# A nanobody against an RCK N-terminal domain, mutation by mutation

The target was an RCK N-terminal domain-containing protein from the Terrabacteria group: MRNLTIILGCGRLGSSIANYSSQMGENVVVVDPNKASFEKLNDAFSGITIASDTTDIDELRDAGLDSAKEAVITTGDDNVNLFLAYVCCKIFEILYIYVRFDDPDKGLLIQGLPIKAIYPFQLSLDRFSLLRAGVEK

The starting binder was a 117-residue nanobody: QVQLVESGGGLVQPGGSLRLSCAASRSIDNAIVVGWYRQAPGKERESVASHIIGSRPDYADSVKGRFTISRDNAKNTVYLQMNSLKPEDTAVYYCTTFDYKSLDLSWGQGTQVTVSS

Folding the sequences together gives this model.
Amino acid sequence: MRNLTIILGCGRLGSSIANYSSQMGENVVVVDPNKASFEKLNDAFSGITIASDTTDIDELRDAGLDSAKEAVITTGDDNVNLFLAYVCCKIFEILYIYVRFDDPDKGLLIQGLPIKAIYPFQLSLDRFSLLRAGVEK
Amino acid sequence: QVQLVESGGGLVQPGGSLRLSCAASRSIDNAIVVGWYRQAPGKERESVASHIIGSRPDYADSVKGRFTISRDNAKNTVYLQMNSLKPEDTAVYYCTTFDYKSLDLSWGQGTQVTVSS
């Protein structure tokens, strides 16, 4: 098991996590089928980018998923992310798994598994509600 | 698109047993995971049992040792054997499948299980 963080999906959240992880000195691989999404990585990013299908298990293995310590799953498709979460957990047995779900109800489908979900739209909605109610600035 | 129909629910006394069946309208050979979920009145839906191909089944702590998930791909059916039933098992039970080729998540309509004297 290497000290490798693999990031699956290089949208705004995935690229932000990749930049942060690289800045913290982690060995980072970022996978996205669209080469243009790597433009979101800053000039200081020191990891590896791979233009590849995030749903192809053999390509994921070649990207290092079979030896990664940490997987961060941040594609724009909840069902792709659910598939990848199961693959990382049960096939590759990755120690630290983080998954984005836009629909927080998808968290039910990983209940009881060692997978941590991030709900970016629910977090934003919660913040909007607090601001609108005058509870916070 | 796969349609799932649950059956085998009903009224049972505490300590009794039921076997739930979930019939799929198409082959489940590509279902990477099958699962059972339940929802009691006024509560959120919760995981009961799931089985990802190639691994051991996972169970909620409240049902471990009493419930067993299984599947028969030849019959396109997922099962939940429920033994030693308790009043707190009363809920609508839903089955799920997740197909790895189509990435389709399918839910059944549910079957009522009522555990009462």

The site was mostly helical. At its center, target residues L82, F83 and Y86 formed a hydrophobic surface under the binder's F98, with the binder's L103 alongside at target N79, V80 and F83. On one flank, CDR2 met the target's Y86 and K90. On the other, the nanobody framework covered target L108, L109 and Q111.

All structures and binding effects described here were computed, and none was tested by experiment. Numbering is sequential along each chain and follows no antibody scheme. Each variant was built from, and compared with, the best design so far, called the template.

## CDR3 around the target's F83

Swapped into the template, L103H was predicted to impair binding severely. Leucine had rested against the target's V80 and F83 while its backbone hydrogen-bonded to N79. The variant could not be placed reliably, so its contacts were unknown, but a polar ring plausibly suited this greasy patch poorly.

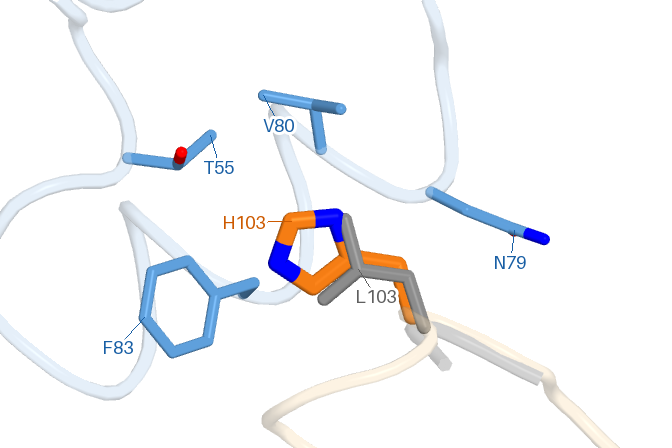
L103H, with the old side chain in gray, the new one in orange, and target residues T55, N79, V80 and F83 in blue. In every panel, a dashed line is a polar contact in that particular model; the description keeps to bonds found in a majority of the models.

For F98S, the prediction was much weaker binding than the template's. Phenylalanine had touched target N79, L82, F83 and Y86, whereas serine gave no trustworthy model of the complex. A small hydroxyl side chain probably left the hydrophobic center unfilled.

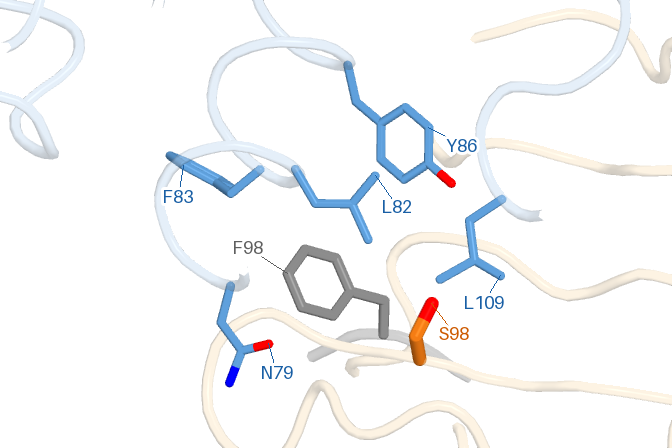
F98S beside target residues N79, L82, F83, Y86 and L109.

Taken alone, L103V was expected to bind far less tightly than the template, and its position on the target was uncertain. Valine is hydrophobic but shorter than leucine and branched nearer the backbone, so it may have fallen short of the target's V80 and F83.

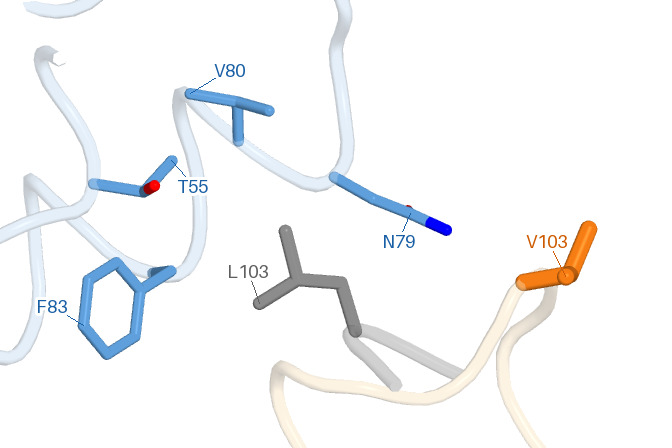
L103V, laid onto the template's pose, with target residues T55, N79, V80 and F83.

## CDR2 at the target's K90, and CDR3 at its V80

Introducing S55Y into CDR2 impaired predicted binding. Serine had only grazed the target's K90, while tyrosine lay against it and hydrogen-bonded to its backbone. The binder's Y37 also gained a hydrogen bond to the backbone of target L108. However, binder D58 lost its salt bridge to K90 and binder I32 left target F83, losses that may have outweighed the gains.

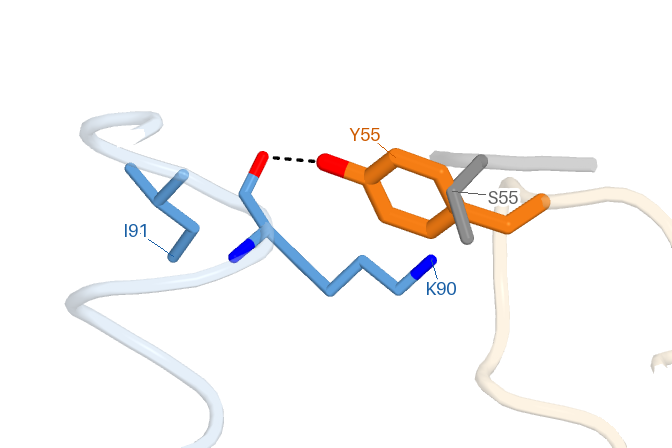
S55Y next to target residues K90 and I91.

Back in CDR3, the computed verdict on L103A was greatly weakened binding. No dependable binding geometry emerged. A methyl group could presumably replace little of leucine's contact with the target's V80 and F83, consistent with a need for reach. The starting design remained the template.

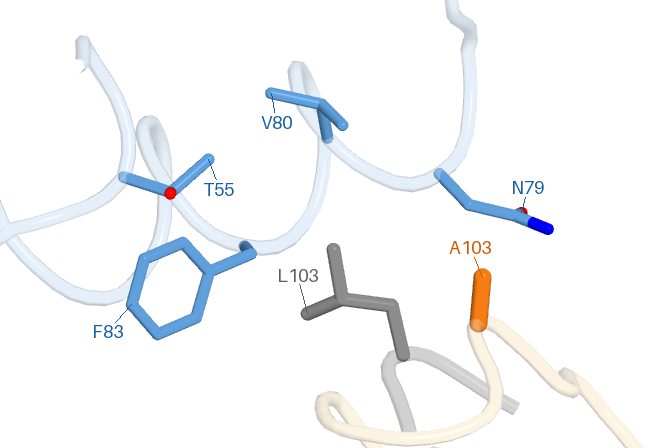
L103A with target residues T55, N79, V80 and F83.

On its own, I52V in CDR2 was predicted to bind more tightly, and it became the template. Valine kept isoleucine's contacts with the target's Y86 and K90. Nearby, binder S55 now settled against K90 and binder D58 against target L113, suggesting that trimming one carbon let the loop sit closer.

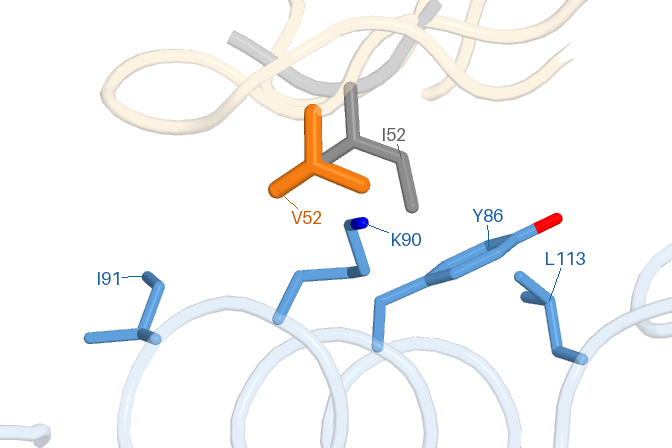
I52V among target residues Y86, K90, I91 and L113.

Placed in this new template, S55D sharply impaired modeled binding. Simple contact with the target's K90 became a salt bridge, and binder L105 touched target K106, but binder D58 lost target L113. The contacts did not explain so large a drop. Possibly a second carboxylate near D58 cost more in repulsion and lost hydration than the bridge repaid.

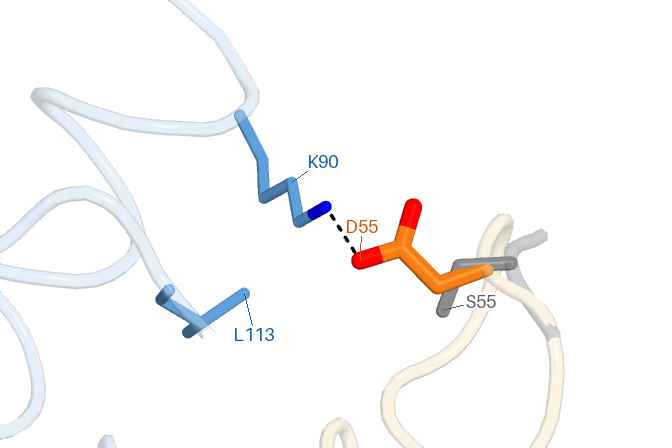
S55D, with the old binder laid onto the new pose, near target residues K90 and L113.

## The hydrophobic surface at the target's L82, F83 and Y86

For F98Y, the prediction was a large loss of binding, with no reliable placement of the nanobody. Tyrosine adds only a hydroxyl to the ring that had met target N79, L82, F83 and Y86. That group may have lacked either room or a hydrogen-bonding partner.

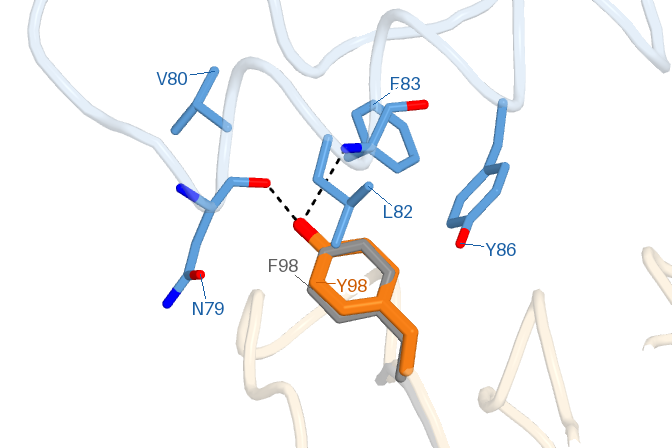
F98Y with target residues N79, V80, L82, F83 and Y86.

Taken alone, L105Y in CDR3 was expected to bind about as tightly as the template. Leucine had touched the target's L109, and tyrosine reached L82 as well. Binder Y37 gained a hydrogen bond to the backbone of target L108, while binder F98 lost target N79. These changes apparently balanced, and leucine stayed.

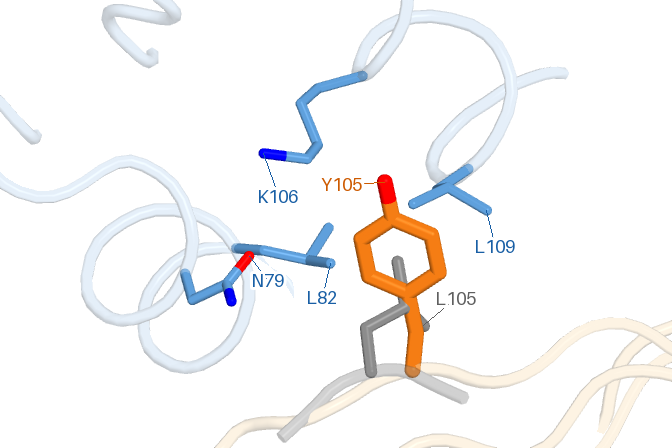
L105Y beside target residues N79, L82, K106 and L109.

Swapped into the template, V52A strongly impaired predicted binding. Alanine still touched the target's K90 but no longer reached Y86, and binder D58 lost target L113. The binder's Y37 gained the hydrogen bond to target L108 and its L105 met target K106, evidently without compensating. Position 52 seemed to need enough bulk to span Y86 and K90.

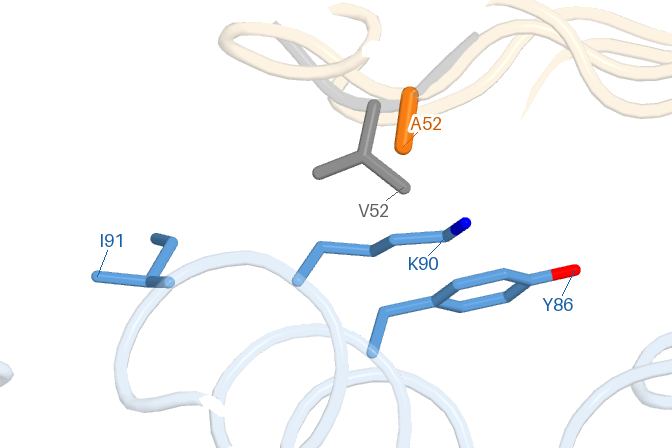
V52A with target residues Y86, K90 and I91.

The computed verdict on Y100F in CDR3 was essentially unchanged binding, so tyrosine was retained. Either ring lay against the target's F83, which suggested that the hydroxyl contributed little.

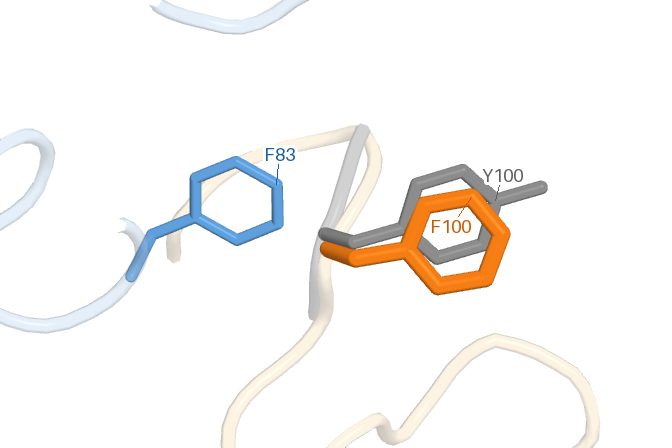
Y100F beside target residue F83.

By itself, F98L was predicted to bind more tightly than the template, and it was carried forward with I52V. Leucine gave up the target's N79 but kept L82, F83 and Y86, while binder L105 gained contacts with target L82 and K106. A more compact hydrophobe may have covered the center while letting its neighbor close in.

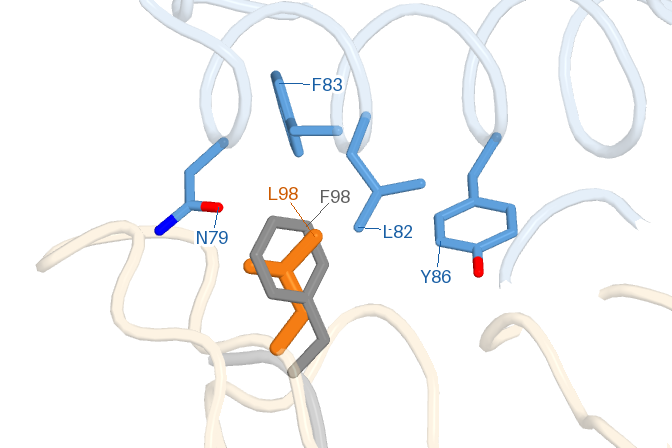
F98L among target residues N79, L82, F83 and Y86.

Adding L103M boosted predicted binding, and this mutation also joined the template. Methionine preserved the backbone hydrogen bond to the target's N79 and the contacts with V80 and F83, and it also nestled against T55 and N79. Its longer, flexible, nonpolar chain probably followed this surface in a way that histidine, valine and alanine could not.

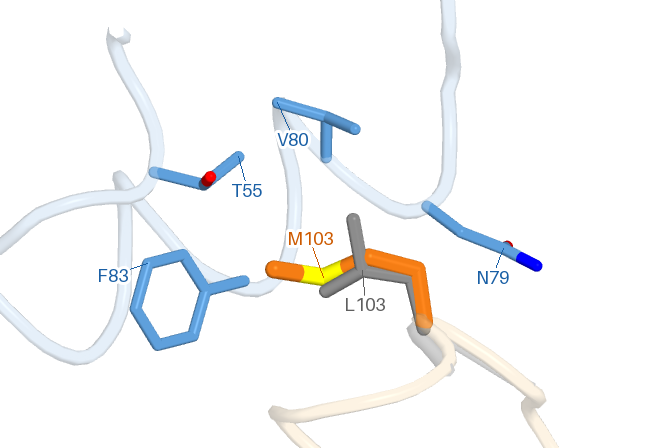
L103M with target residues T55, N79, V80 and F83.

## CDR1 and CDR3 beside the target's Y86 and F83

Taken alone, V33W in CDR1 was expected to bind less tightly than the template. Tryptophan kept valine's contact with the target's Y86 and added L109, so the contacts offered no clear explanation. The large, rigid ring may have crowded the interface.

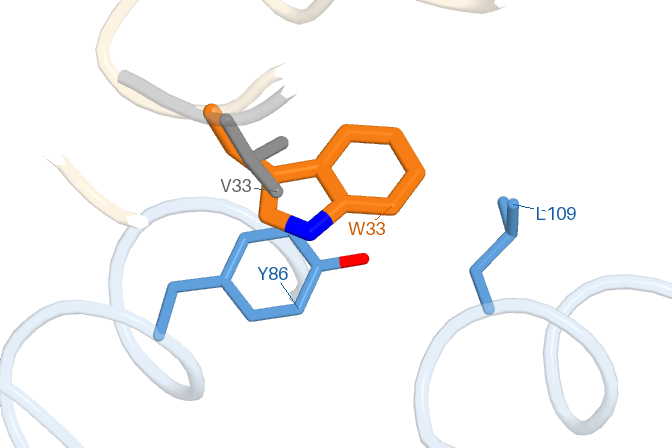
V33W near target residues Y86 and L109.

Swapped into the template, Y100E made little difference to modeled binding and was not kept. Glutamate touched the target's F83 as tyrosine had. Its methylene groups could plausibly supply that contact while the charge faced water.

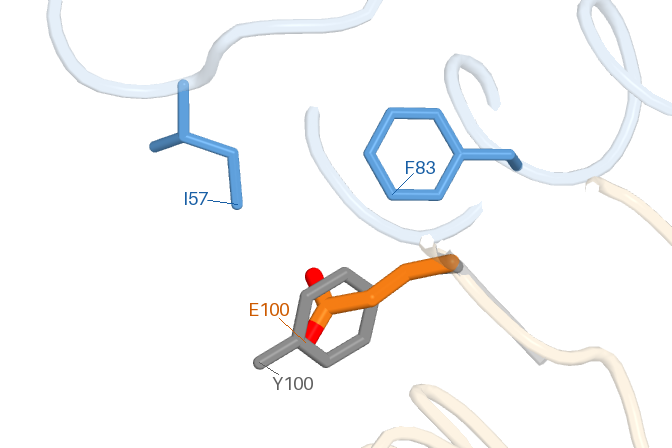
Y100E with target residues I57 and F83.

For V33M, the prediction was binding on a par with the template. Methionine met the target's Y86 as valine had, although a backbone hydrogen bond from binder R56 to target K90 disappeared. A flexible chain seemed easier to accommodate than tryptophan, but it brought no advantage, and valine stayed.

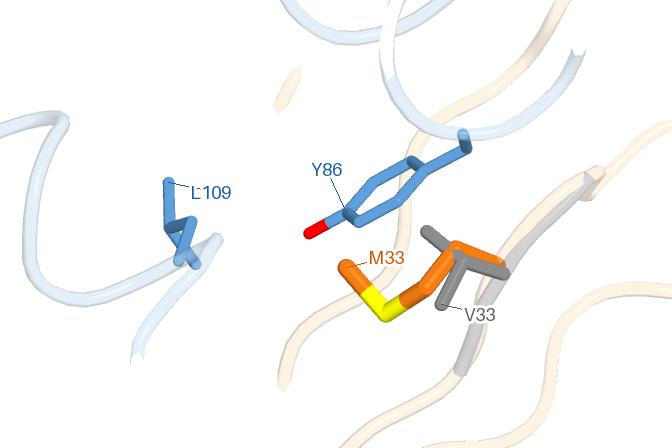
V33M near target residues Y86 and L109.

On its own, L98I was predicted to bind less tightly than the template. Isoleucine held the target's L82 and Y86 but lost F83, while binder V52 gained target I91. Because the two side chains are isomers, the result pointed to shape: branching nearer the backbone probably drew bulk away from F83.

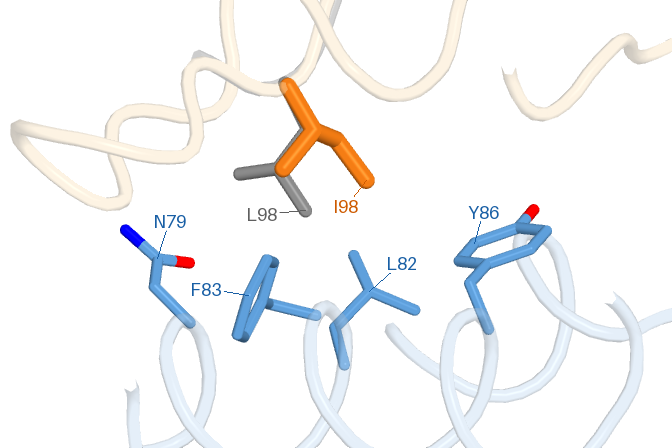
L98I among target residues N79, L82, F83 and Y86.

Tried in the template that now carried L98 and M103, Y100F again left predicted binding about the same. Contact with the target's F83 persisted without the hydroxyl, and the mutation was not adopted.

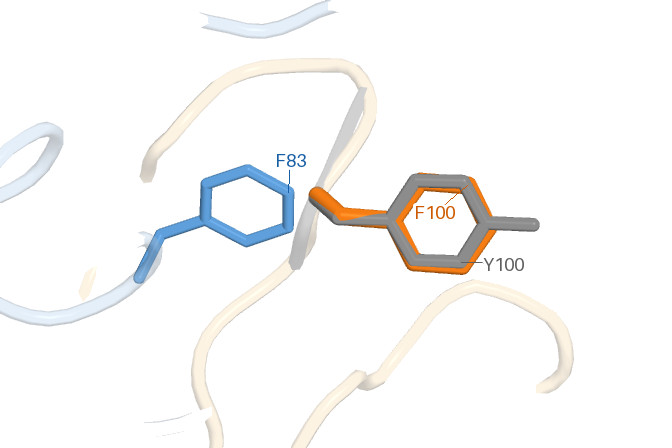
Y100F next to target residue F83.

## The whole interface

The best design combined I52V, F98L and L103M, and was predicted to bind far better than the start, with a confidently modeled interface: QVQLVESGGGLVQPGGSLRLSCAASRSIDNAIVVGWYRQAPGKERESVASHVIGSRPDYADSVKGRFTISRDNAKNTVYLQMNSLKPEDTAVYYCTTLDYKSMDLSWGQGTQVTVSS

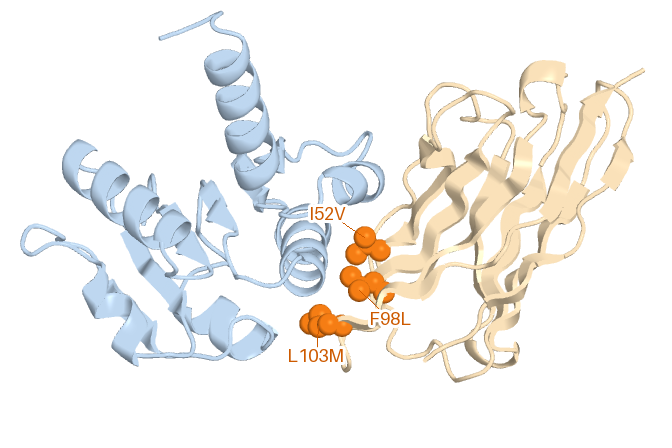
The final complex, with the target in pale blue, the binder in pale orange, and the side chains changed by I52V, F98L and L103M as orange spheres.

The predictions favored well-fitted aliphatic side chains at three binder positions. At 98, leucine covered the target's L82, F83 and Y86, outperforming phenylalanine and isoleucine, while serine and tyrosine fared very badly. At 103, methionine stretched across target T55, N79, V80 and F83, where short or polar replacements were strongly disfavored. At 52, valine bridged target Y86 and K90, with isoleucine apparently too large for the best fit and alanine much too small.

Around this core, the best design retained the salt bridge from binder D58 to target K90, along with framework contacts from Y37, R45, S47 and W107 to the target's L108, L109 and Q111. Those binder residues were never mutated, so their individual importance remained unknown. Position 100 tolerated phenylalanine or glutamate, 105 tolerated tyrosine, and 33 tolerated methionine, all without predicted benefit.

The models argued against tryptophan at 33 and against replacing the small serine at 55 with tyrosine or aspartate, even though each made a new interaction. Overall, they favored modest adjustments of hydrophobic shape that kept the surrounding contacts in place.